Designing a minibinder against a Pseudomonas helix-turn-helix regulator

The site on this helix-turn-helix transcriptional regulator from Pseudomonas is a largely polar, helical surface, rich in arginine and with only small hydrophobic patches. A binder has to accommodate those charged and hydrogen-bonding groups while finding enough nonpolar surface to bury. All structures and binding outcomes here come from computer prediction, and none is measured.

Target sequence, possibly one domain of the protein: MEYAQALGSAFRSLRLQLNLTQQDFLPTTSISTISRIERGEMNPTLPVIEKLAKVMGVDPLVILVLAAARRDGSEEGKAVIARIEGHLRMLGRFE

Starting design, an 87-residue minibinder: MVEELKRELEEFAKKLEELEKRNPDEKEVKEMLSEIQRIGDDLFQLAVHSKSPEVRRRAEKLAKKANKYQDRALAVADRYAKRIAAQ

Backbone model:
């Protein structure tokens, strides 16, 4: 699965879990832009992801973790978090 | 559930064609956008969560059609916005 598709799918699932509509992101982000992101037709920039996360009331990293989980074929963040922790420990930055 | 969503999408397509031919008011535009978004979201949920590979496949195909209808609905909404801005 391409990254844009994984990101779009994760974002859409999270939006629906939170009972949000595409209109709830107005005026910051247009419905057309939200729809294209969700369909995997564009990659939002990190600042855009931050703005989307603010509307959703979650850390922007939640969106990215769930996108990474989708690339792994999962809806769960646990394996991604464990992998990130392992890499940070290898770098000596998890203490 | 996928057959019901297919019927709803077909009925939406007829409504969309009508709205494309006239100047709908703000309430009609908002309802149109909400309806196609809801149909698309329901199809997405089936494509992700159905245990039947056949249902997932059908939901994915219908979701692509719903995406096209949403793009057309957004064009109707844009025409409305331009009309109001010219008043």
């Amino acid at each position: 699965m391409e990254y844009a598709q994984a990101l779009g799918s994760a974002f859409r699932s999270l939006r629906l879990q939170l009972n949000l509509t595409q209109q709830d992101f107005l005026p910051t982000t247009s419905i057309s832009t939200i729809s294209r992101i969700e369909r995997g037709e564009m990659n939002p920039t990190l600042p855009v992801i931050e703005k989307l996360a603010k509307v959703m009331g979650v850390d922007p990293l939640v969106i990215l973790v769930l996108a990474a989980a989708r690339r792994d074929g999962s809806e769960e963040g646990k394996a991604v978090i464990a992998r990130i922790e392992g890499h940070l420990r290898m770098l000596g930055r998890f203490e | 559930m996928v057959e019901e969503l297919k019927r709803e999408l077909e009925e939406f397509a007829k409504k969309l064609e009508e709205l494309e031919k006239r100047n709908p008011d703000e309430k009609e535009v908002k309802e149109m956008l909400s309806e196609i978004q809801r149909i698309g979201d329901d199809l997405f949920q089936l494509a992700v969560h159905s245990k039947s590979p056949e249902v997932r496949r059908r939901a994915e195909k219908l979701a692509k059609k719903a995406n096209k209808y949403q793009d057309r609905a957004l064009a109707v909404a844009d025409r409305y916005a331009k009309r109001i801005a010219a008043q």

The binder meets the target with its second and third helices. On helix 2, binder Gln37, Gly40, Asp41, Phe44 and Gln45 face the target from Ser9 to Gln23. On helix 3, binder Asn67, Gln70, Asp71 and Leu74 reach target Gln22 and the stretch from Ile31 to Arg39. Every substitution is in the binder, and each mutant is built from and compared with the working design, meaning the best one so far.

V48E is predicted to improve binding. Binder Val48, on helix 2, only grazes target Arg70 and Glu75, whereas the longer, charged glutamate forms a salt bridge with Arg70. That pairing seems to outweigh the nearby like charge of Glu75. The mutant becomes the working design.

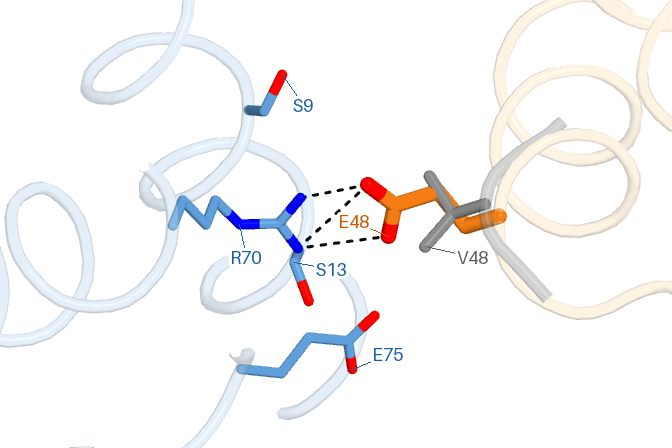
V48E near target Ser9, Ser13, Arg70 and Glu75, with the old side chain gray, the new one orange and target residues blue. Throughout, dashed lines are the polar contacts of just the one model drawn; the text counts only contacts that most of the models share.

N67L is far less likely to bind, by the model. Binder Asn67, on helix 3, rests against target Arg39 and shares a backbone hydrogen bond with it; with leucine, no reliable complex is predicted. A nonpolar side chain may sit badly beside the charged arginine.

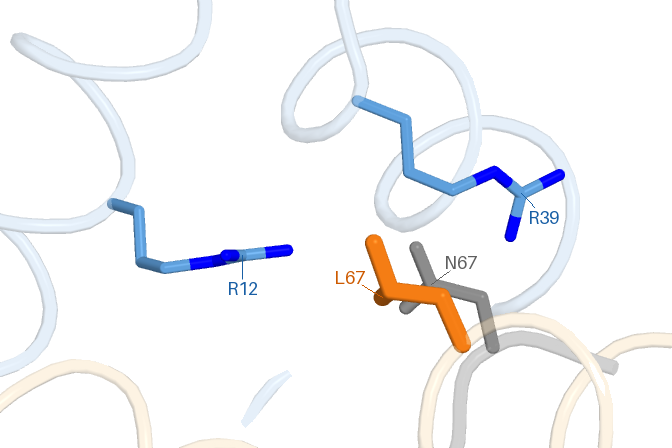
N67L with target Arg12 and Arg39.

E48Q leaves predicted binding about the same. The salt bridge to target Arg70 becomes a hydrogen bond, and the like-charge pairing with target Glu75 disappears. These effects may cancel, suggesting that a polar group able to reach Arg70 is enough. The working design keeps Glu48.

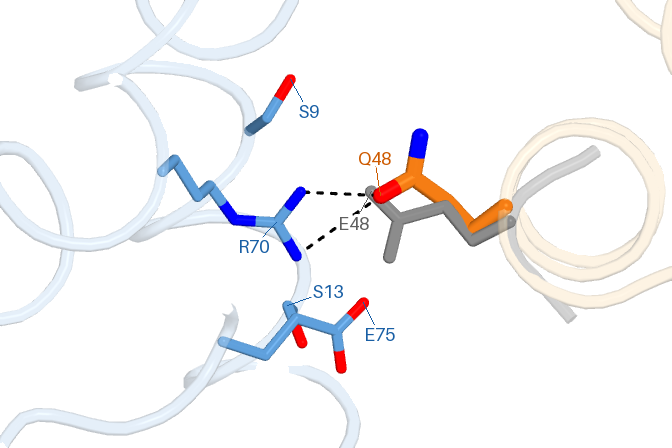
E48Q with target Ser9, Ser13, Arg70 and Glu75.

E48M/D71L/L74A is a much poorer predicted binder, with no dependable placement on the target. It removes the salt bridges from binder Glu48 to target Arg70 and from binder Asp71 to target Arg39. It also shortens binder Leu74, which lies against target Ile31 and Ser32. Any of these losses could matter, and their shares cannot be separated.

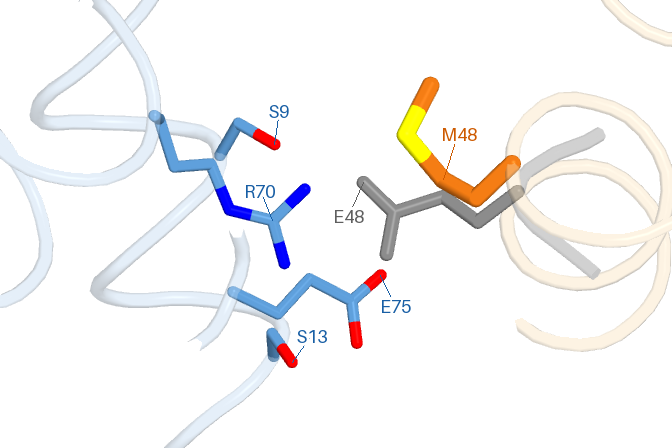
E48M with target Ser9, Ser13, Arg70 and Glu75.

S34N/F44T/Q70H is predicted to impair binding severely, and the model finds no convincing complex. Binder Ser34 only brushes target Gln23, but Phe44 covers target Ser9, Arg12, Ser13 and Leu16, and Gln70 hydrogen-bonds to target Gln22 and Ser35. Threonine offers much less surface than a phenyl ring, and histidine holds its polar atoms differently from glutamine, so either could contribute.

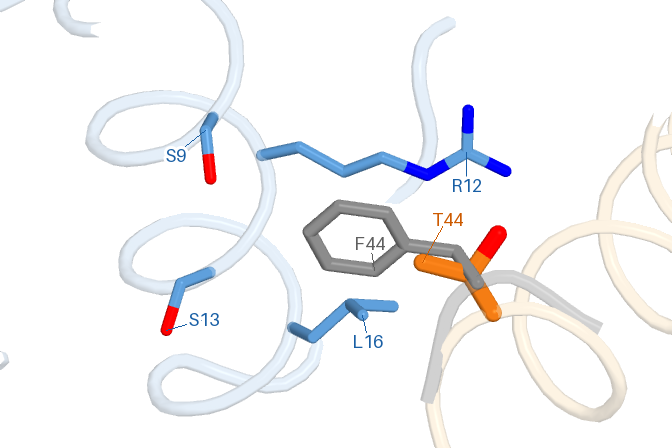
F44T with target Ser9, Arg12, Ser13 and Leu16.

D41E/F44Y is much less likely to bind, by the model. Binder Asp41 forms salt bridges with target Arg12 and Arg15, one helical turn from Phe44. Glutamate keeps the charge but adds a methylene, and tyrosine keeps the ring but adds a hydroxyl. Together they leave no trustworthy binding arrangement, which suggests little spare room for at least one of them.

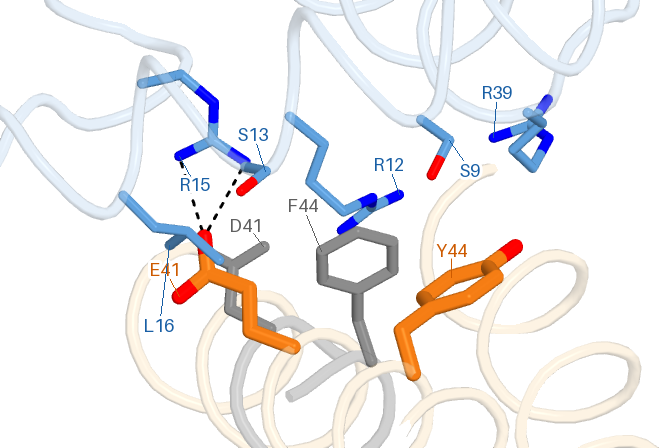
D41E/F44Y with target Ser9, Arg12, Ser13, Arg15, Leu16 and Arg39.

P24V/Q45L makes a better predicted binder. Binder position 24 is in a loop and has no lasting target contact as either proline or valine. At position 45, leucine lies against target Leu16 just as glutamine does, and is plausibly the better partner for that hydrophobic side chain, although the loop change may also contribute. Both substitutions enter the working design.

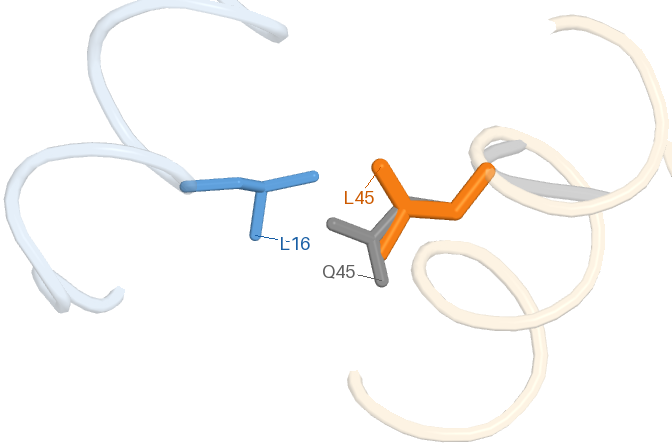
Q45L with target Leu16.

Q37K/E48R/N67R is predicted to impair binding greatly, leaving no credible complex. In the working design, binder Gln37 hydrogen-bonds to target Arg15, Gln23 and the backbone of Gln22, while Glu48 pairs with target Arg70 and Asn67 touches target Arg39. Each substitution thus puts a positive charge near an arginine. Repulsion is a likely cause, though no single position can be blamed.

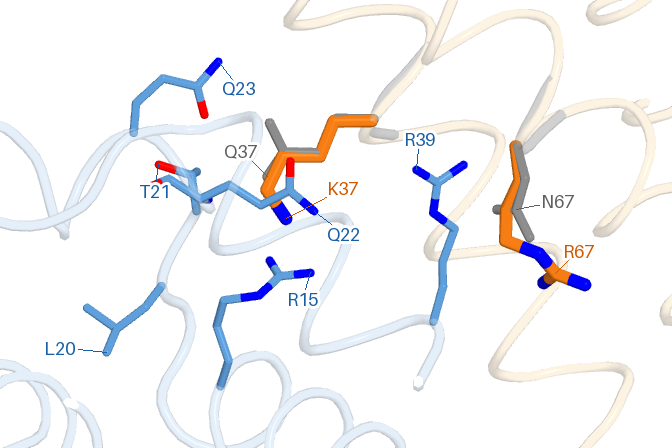
Q37K and N67R, laid onto the earlier design's pose, with target Arg15, Leu20, Thr21, Gln22, Gln23 and Arg39.

L33P is a poorer predicted binder. Binder Leu33 makes only glancing contact with target Gln23 and Ile31, and proline keeps no consistent contact at all. Since so little is lost directly, the cost may lie in helix 2 itself: proline lacks the backbone NH that a helix uses and could disturb the turn leading to binder Gln37.

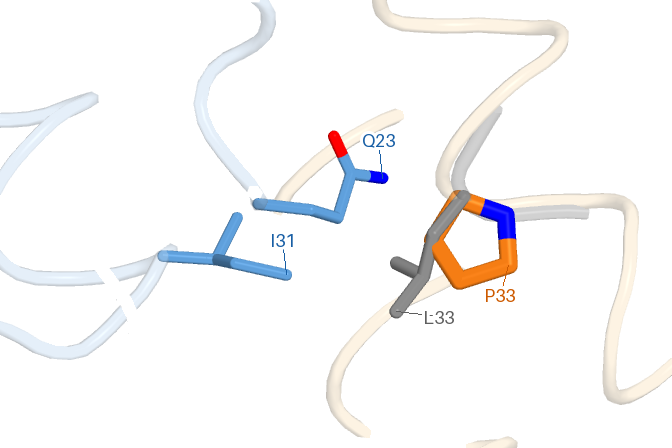
L33P with target Gln23 and Ile31.

F44I is far less likely to bind, by the model. Isoleucine still touches target Arg12 but gives up the ring's contacts with Ser9, Ser13 and Leu16. Arg12 also loses its backbone hydrogen bond with binder Gly40 and its salt bridge with binder Asp41. The phenyl ring therefore appears to support the neighboring polar network as well as covering its own patch.

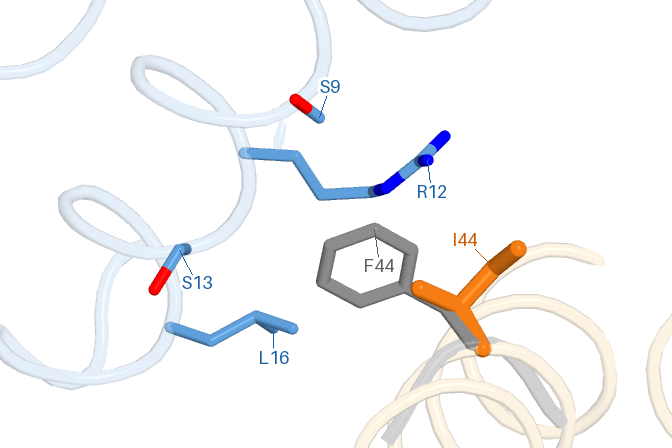
F44I with target Ser9, Arg12, Ser13 and Leu16.

E48D/Q70R gives a far poorer predicted binder that the model cannot place with confidence. The shorter aspartate may struggle to reach target Arg70. At binder position 70, a long cation replaces the amide that bonds to target Gln22 and Ser35, on an already arginine-rich site. Either change, or both, could be responsible.

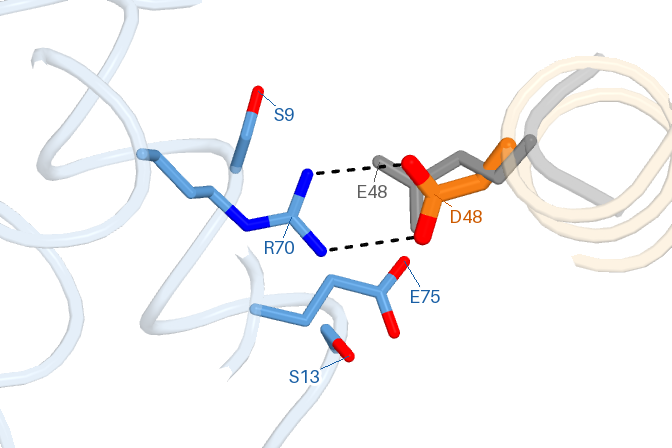
E48D with target Ser9, Ser13, Arg70 and Glu75.

F44L is predicted to impair binding sharply, and no reliable complex emerges. Leucine is hydrophobic, but like isoleucine it is smaller than phenylalanine and not flat. The patch around target Arg12 and Leu16 seems to need the ring's breadth and shape, which hydrophobicity alone does not supply.

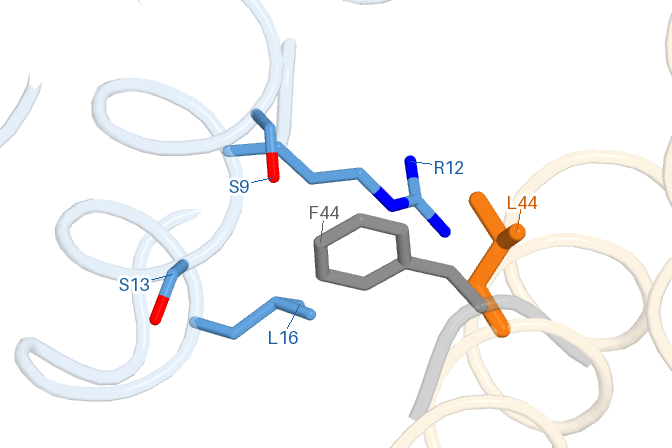
F44L with target Ser9, Arg12, Ser13 and Leu16.

M1N/K30L/A63G is more likely to bind, by the model. The substitutions lie at the binder's N-terminus, in helix 2 and in helix 3, and none of these positions holds a persistent target contact before or after. The contacts do not explain the gain. All three are carried into the working design.

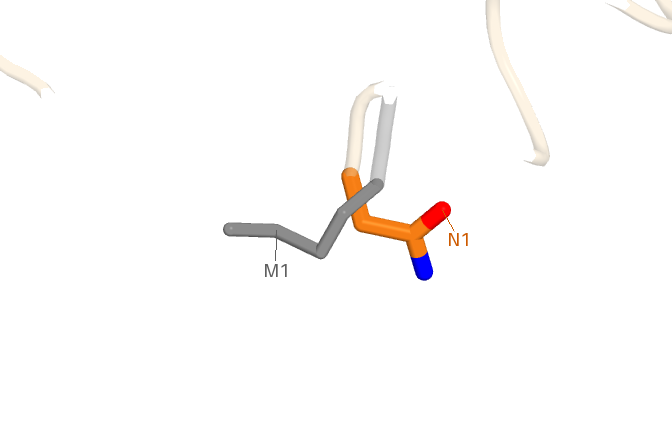
M1N, with no target residue close enough to be drawn.

D71Q is predicted to impair binding. Binder Asp71 forms a salt bridge with target Arg39, whereas glutamine merely lies against it. Unlike at binder position 48, an amide does not stand in for the acid, so the charge probably matters here, although the added length may too.

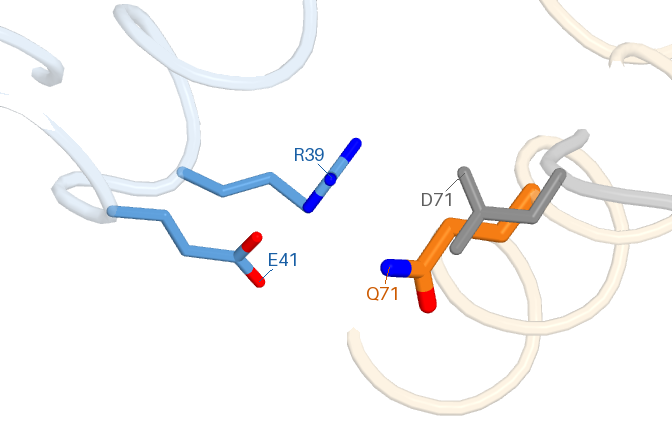
D71Q with target Arg39 and Glu41.

D41N/F44M/L45G is a much poorer predicted binder, with no convincing fit to the target. Asparagine removes the charge that pairs with target Arg12 and Arg15, methionine replaces the ring with a flexible chain, and glycine leaves no side chain to meet target Leu16. The result agrees with the other changes to Phe44, but does not isolate any one substitution.

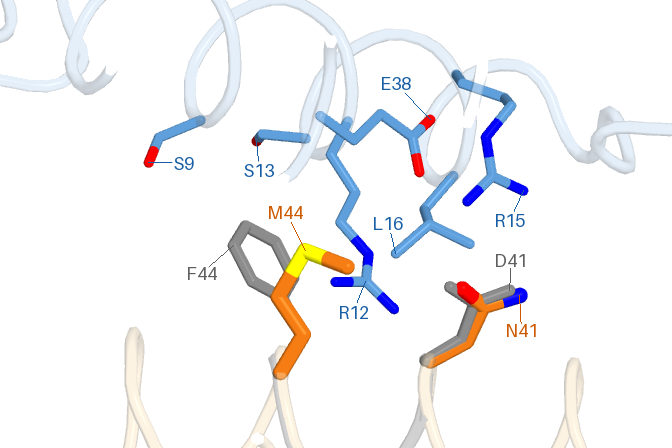
D41N and F44M, laid onto the earlier design's pose, with target Ser9, Arg12, Ser13, Arg15, Leu16 and Glu38.

Q70L/D71N is far less likely to bind, by the model. Leucine cannot make the hydrogen bonds of binder Gln70 and only skims target Gln22 and Ser35, while asparagine trades the salt bridge with target Arg39 for a faint contact. On helix 2, binder Gln37 loses its hydrogen bonds to target Arg15 and the Gln22 backbone and gains a different one to Gln22. The polar contacts of the two helices seem to depend on each other.

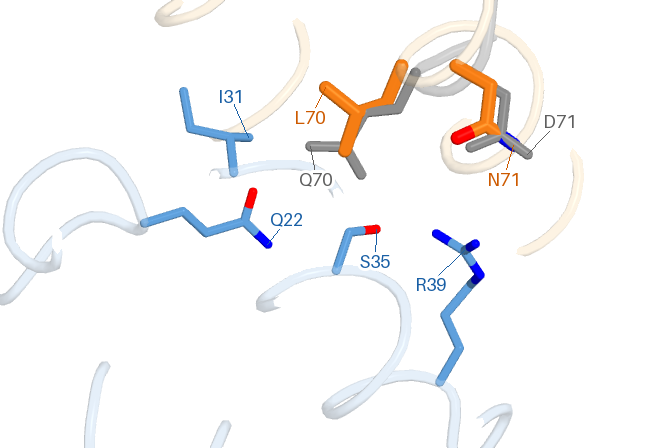
Q70L/D71N with target Gln22, Ile31, Ser35 and Arg39.

L45W/E48N makes a poorer predicted binder. Despite its size, tryptophan fails to keep the contact of binder Leu45 with target Leu16. Asparagine hydrogen-bonds to target Arg70 in place of the salt bridge. Because Gln48 makes a similar exchange without cost, the tryptophan is the likelier cause, though the shorter amide is not cleared.

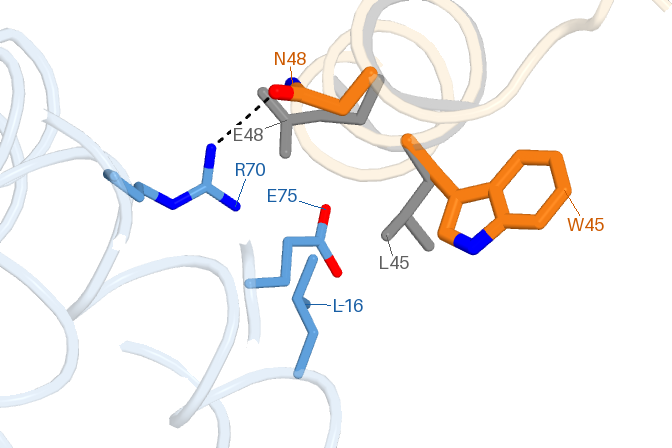
L45W/E48N with target Leu16, Arg70 and Glu75.

Q37V is predicted to impair binding. Valine still sits against target Gln22, but has no amide to hydrogen-bond with Arg15, Gln23 or the Gln22 backbone. Packing alone appears insufficient in this polar corner, and the working design keeps Gln37.

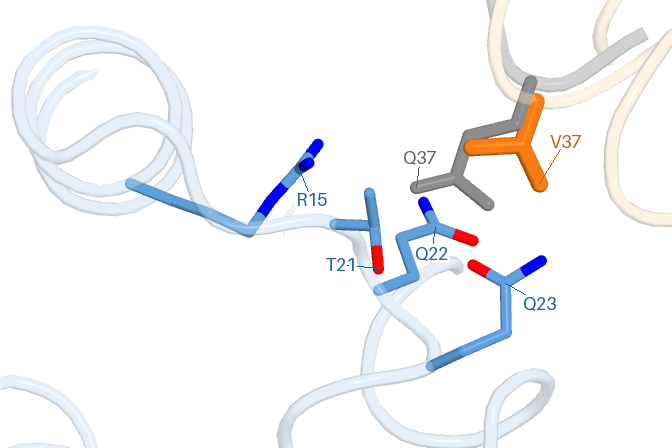
Q37V with target Arg15, Thr21, Gln22 and Gln23.

The best design overall carries M1N/P24V/K30L/Q45L/V48E/A63G. It is a far better predicted binder than the start, and its interface is modelled with confidence.

Final design: NVEELKRELEEFAKKLEELEKRNVDEKEVLEMLSEIQRIGDDLFLLAEHSKSPEVRRRAEKLGKKANKYQDRALAVADRYAKRIAAQ

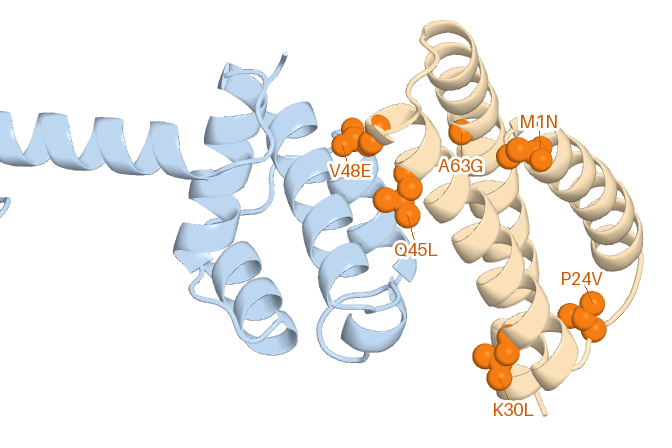
The whole final complex, with the target pale blue, the binder pale orange and the side chains that differ from the start as orange spheres.

The predictions favor a binder that sets an aromatic ring among well-placed acids and amides. On helix 2, they favor phenylalanine at position 44, covering target Ser9, Arg12, Ser13 and Leu16. Beside it, Gly40 bonds through its backbone to target Arg12, Asp41 pairs with target Arg12 and Arg15, and Leu45 meets target Leu16, although Asp41 and Leu45 are tested only alongside other changes. Position 37 is best served by glutamine, bonding to target Arg15, Gln22 and Gln23. Position 48 suits a long polar side chain, glutamate or glutamine, that reaches target Arg70.

On helix 3, the predictions favor Asp71 paired with target Arg39 and Asn67 resting against the same arginine. Gln70, bonded to target Gln22 and Ser35, and Leu74, against target Ile31 and Ser32, complete the interface, again with support only from combined mutants. The changes to avoid, by these predictions, are aliphatic replacements for Phe44, nonpolar residues at positions 37 and 67, a neutral amide at 71 and proline within helix 2, and probably also tryptophan at 45 and positive charges facing the target's arginines.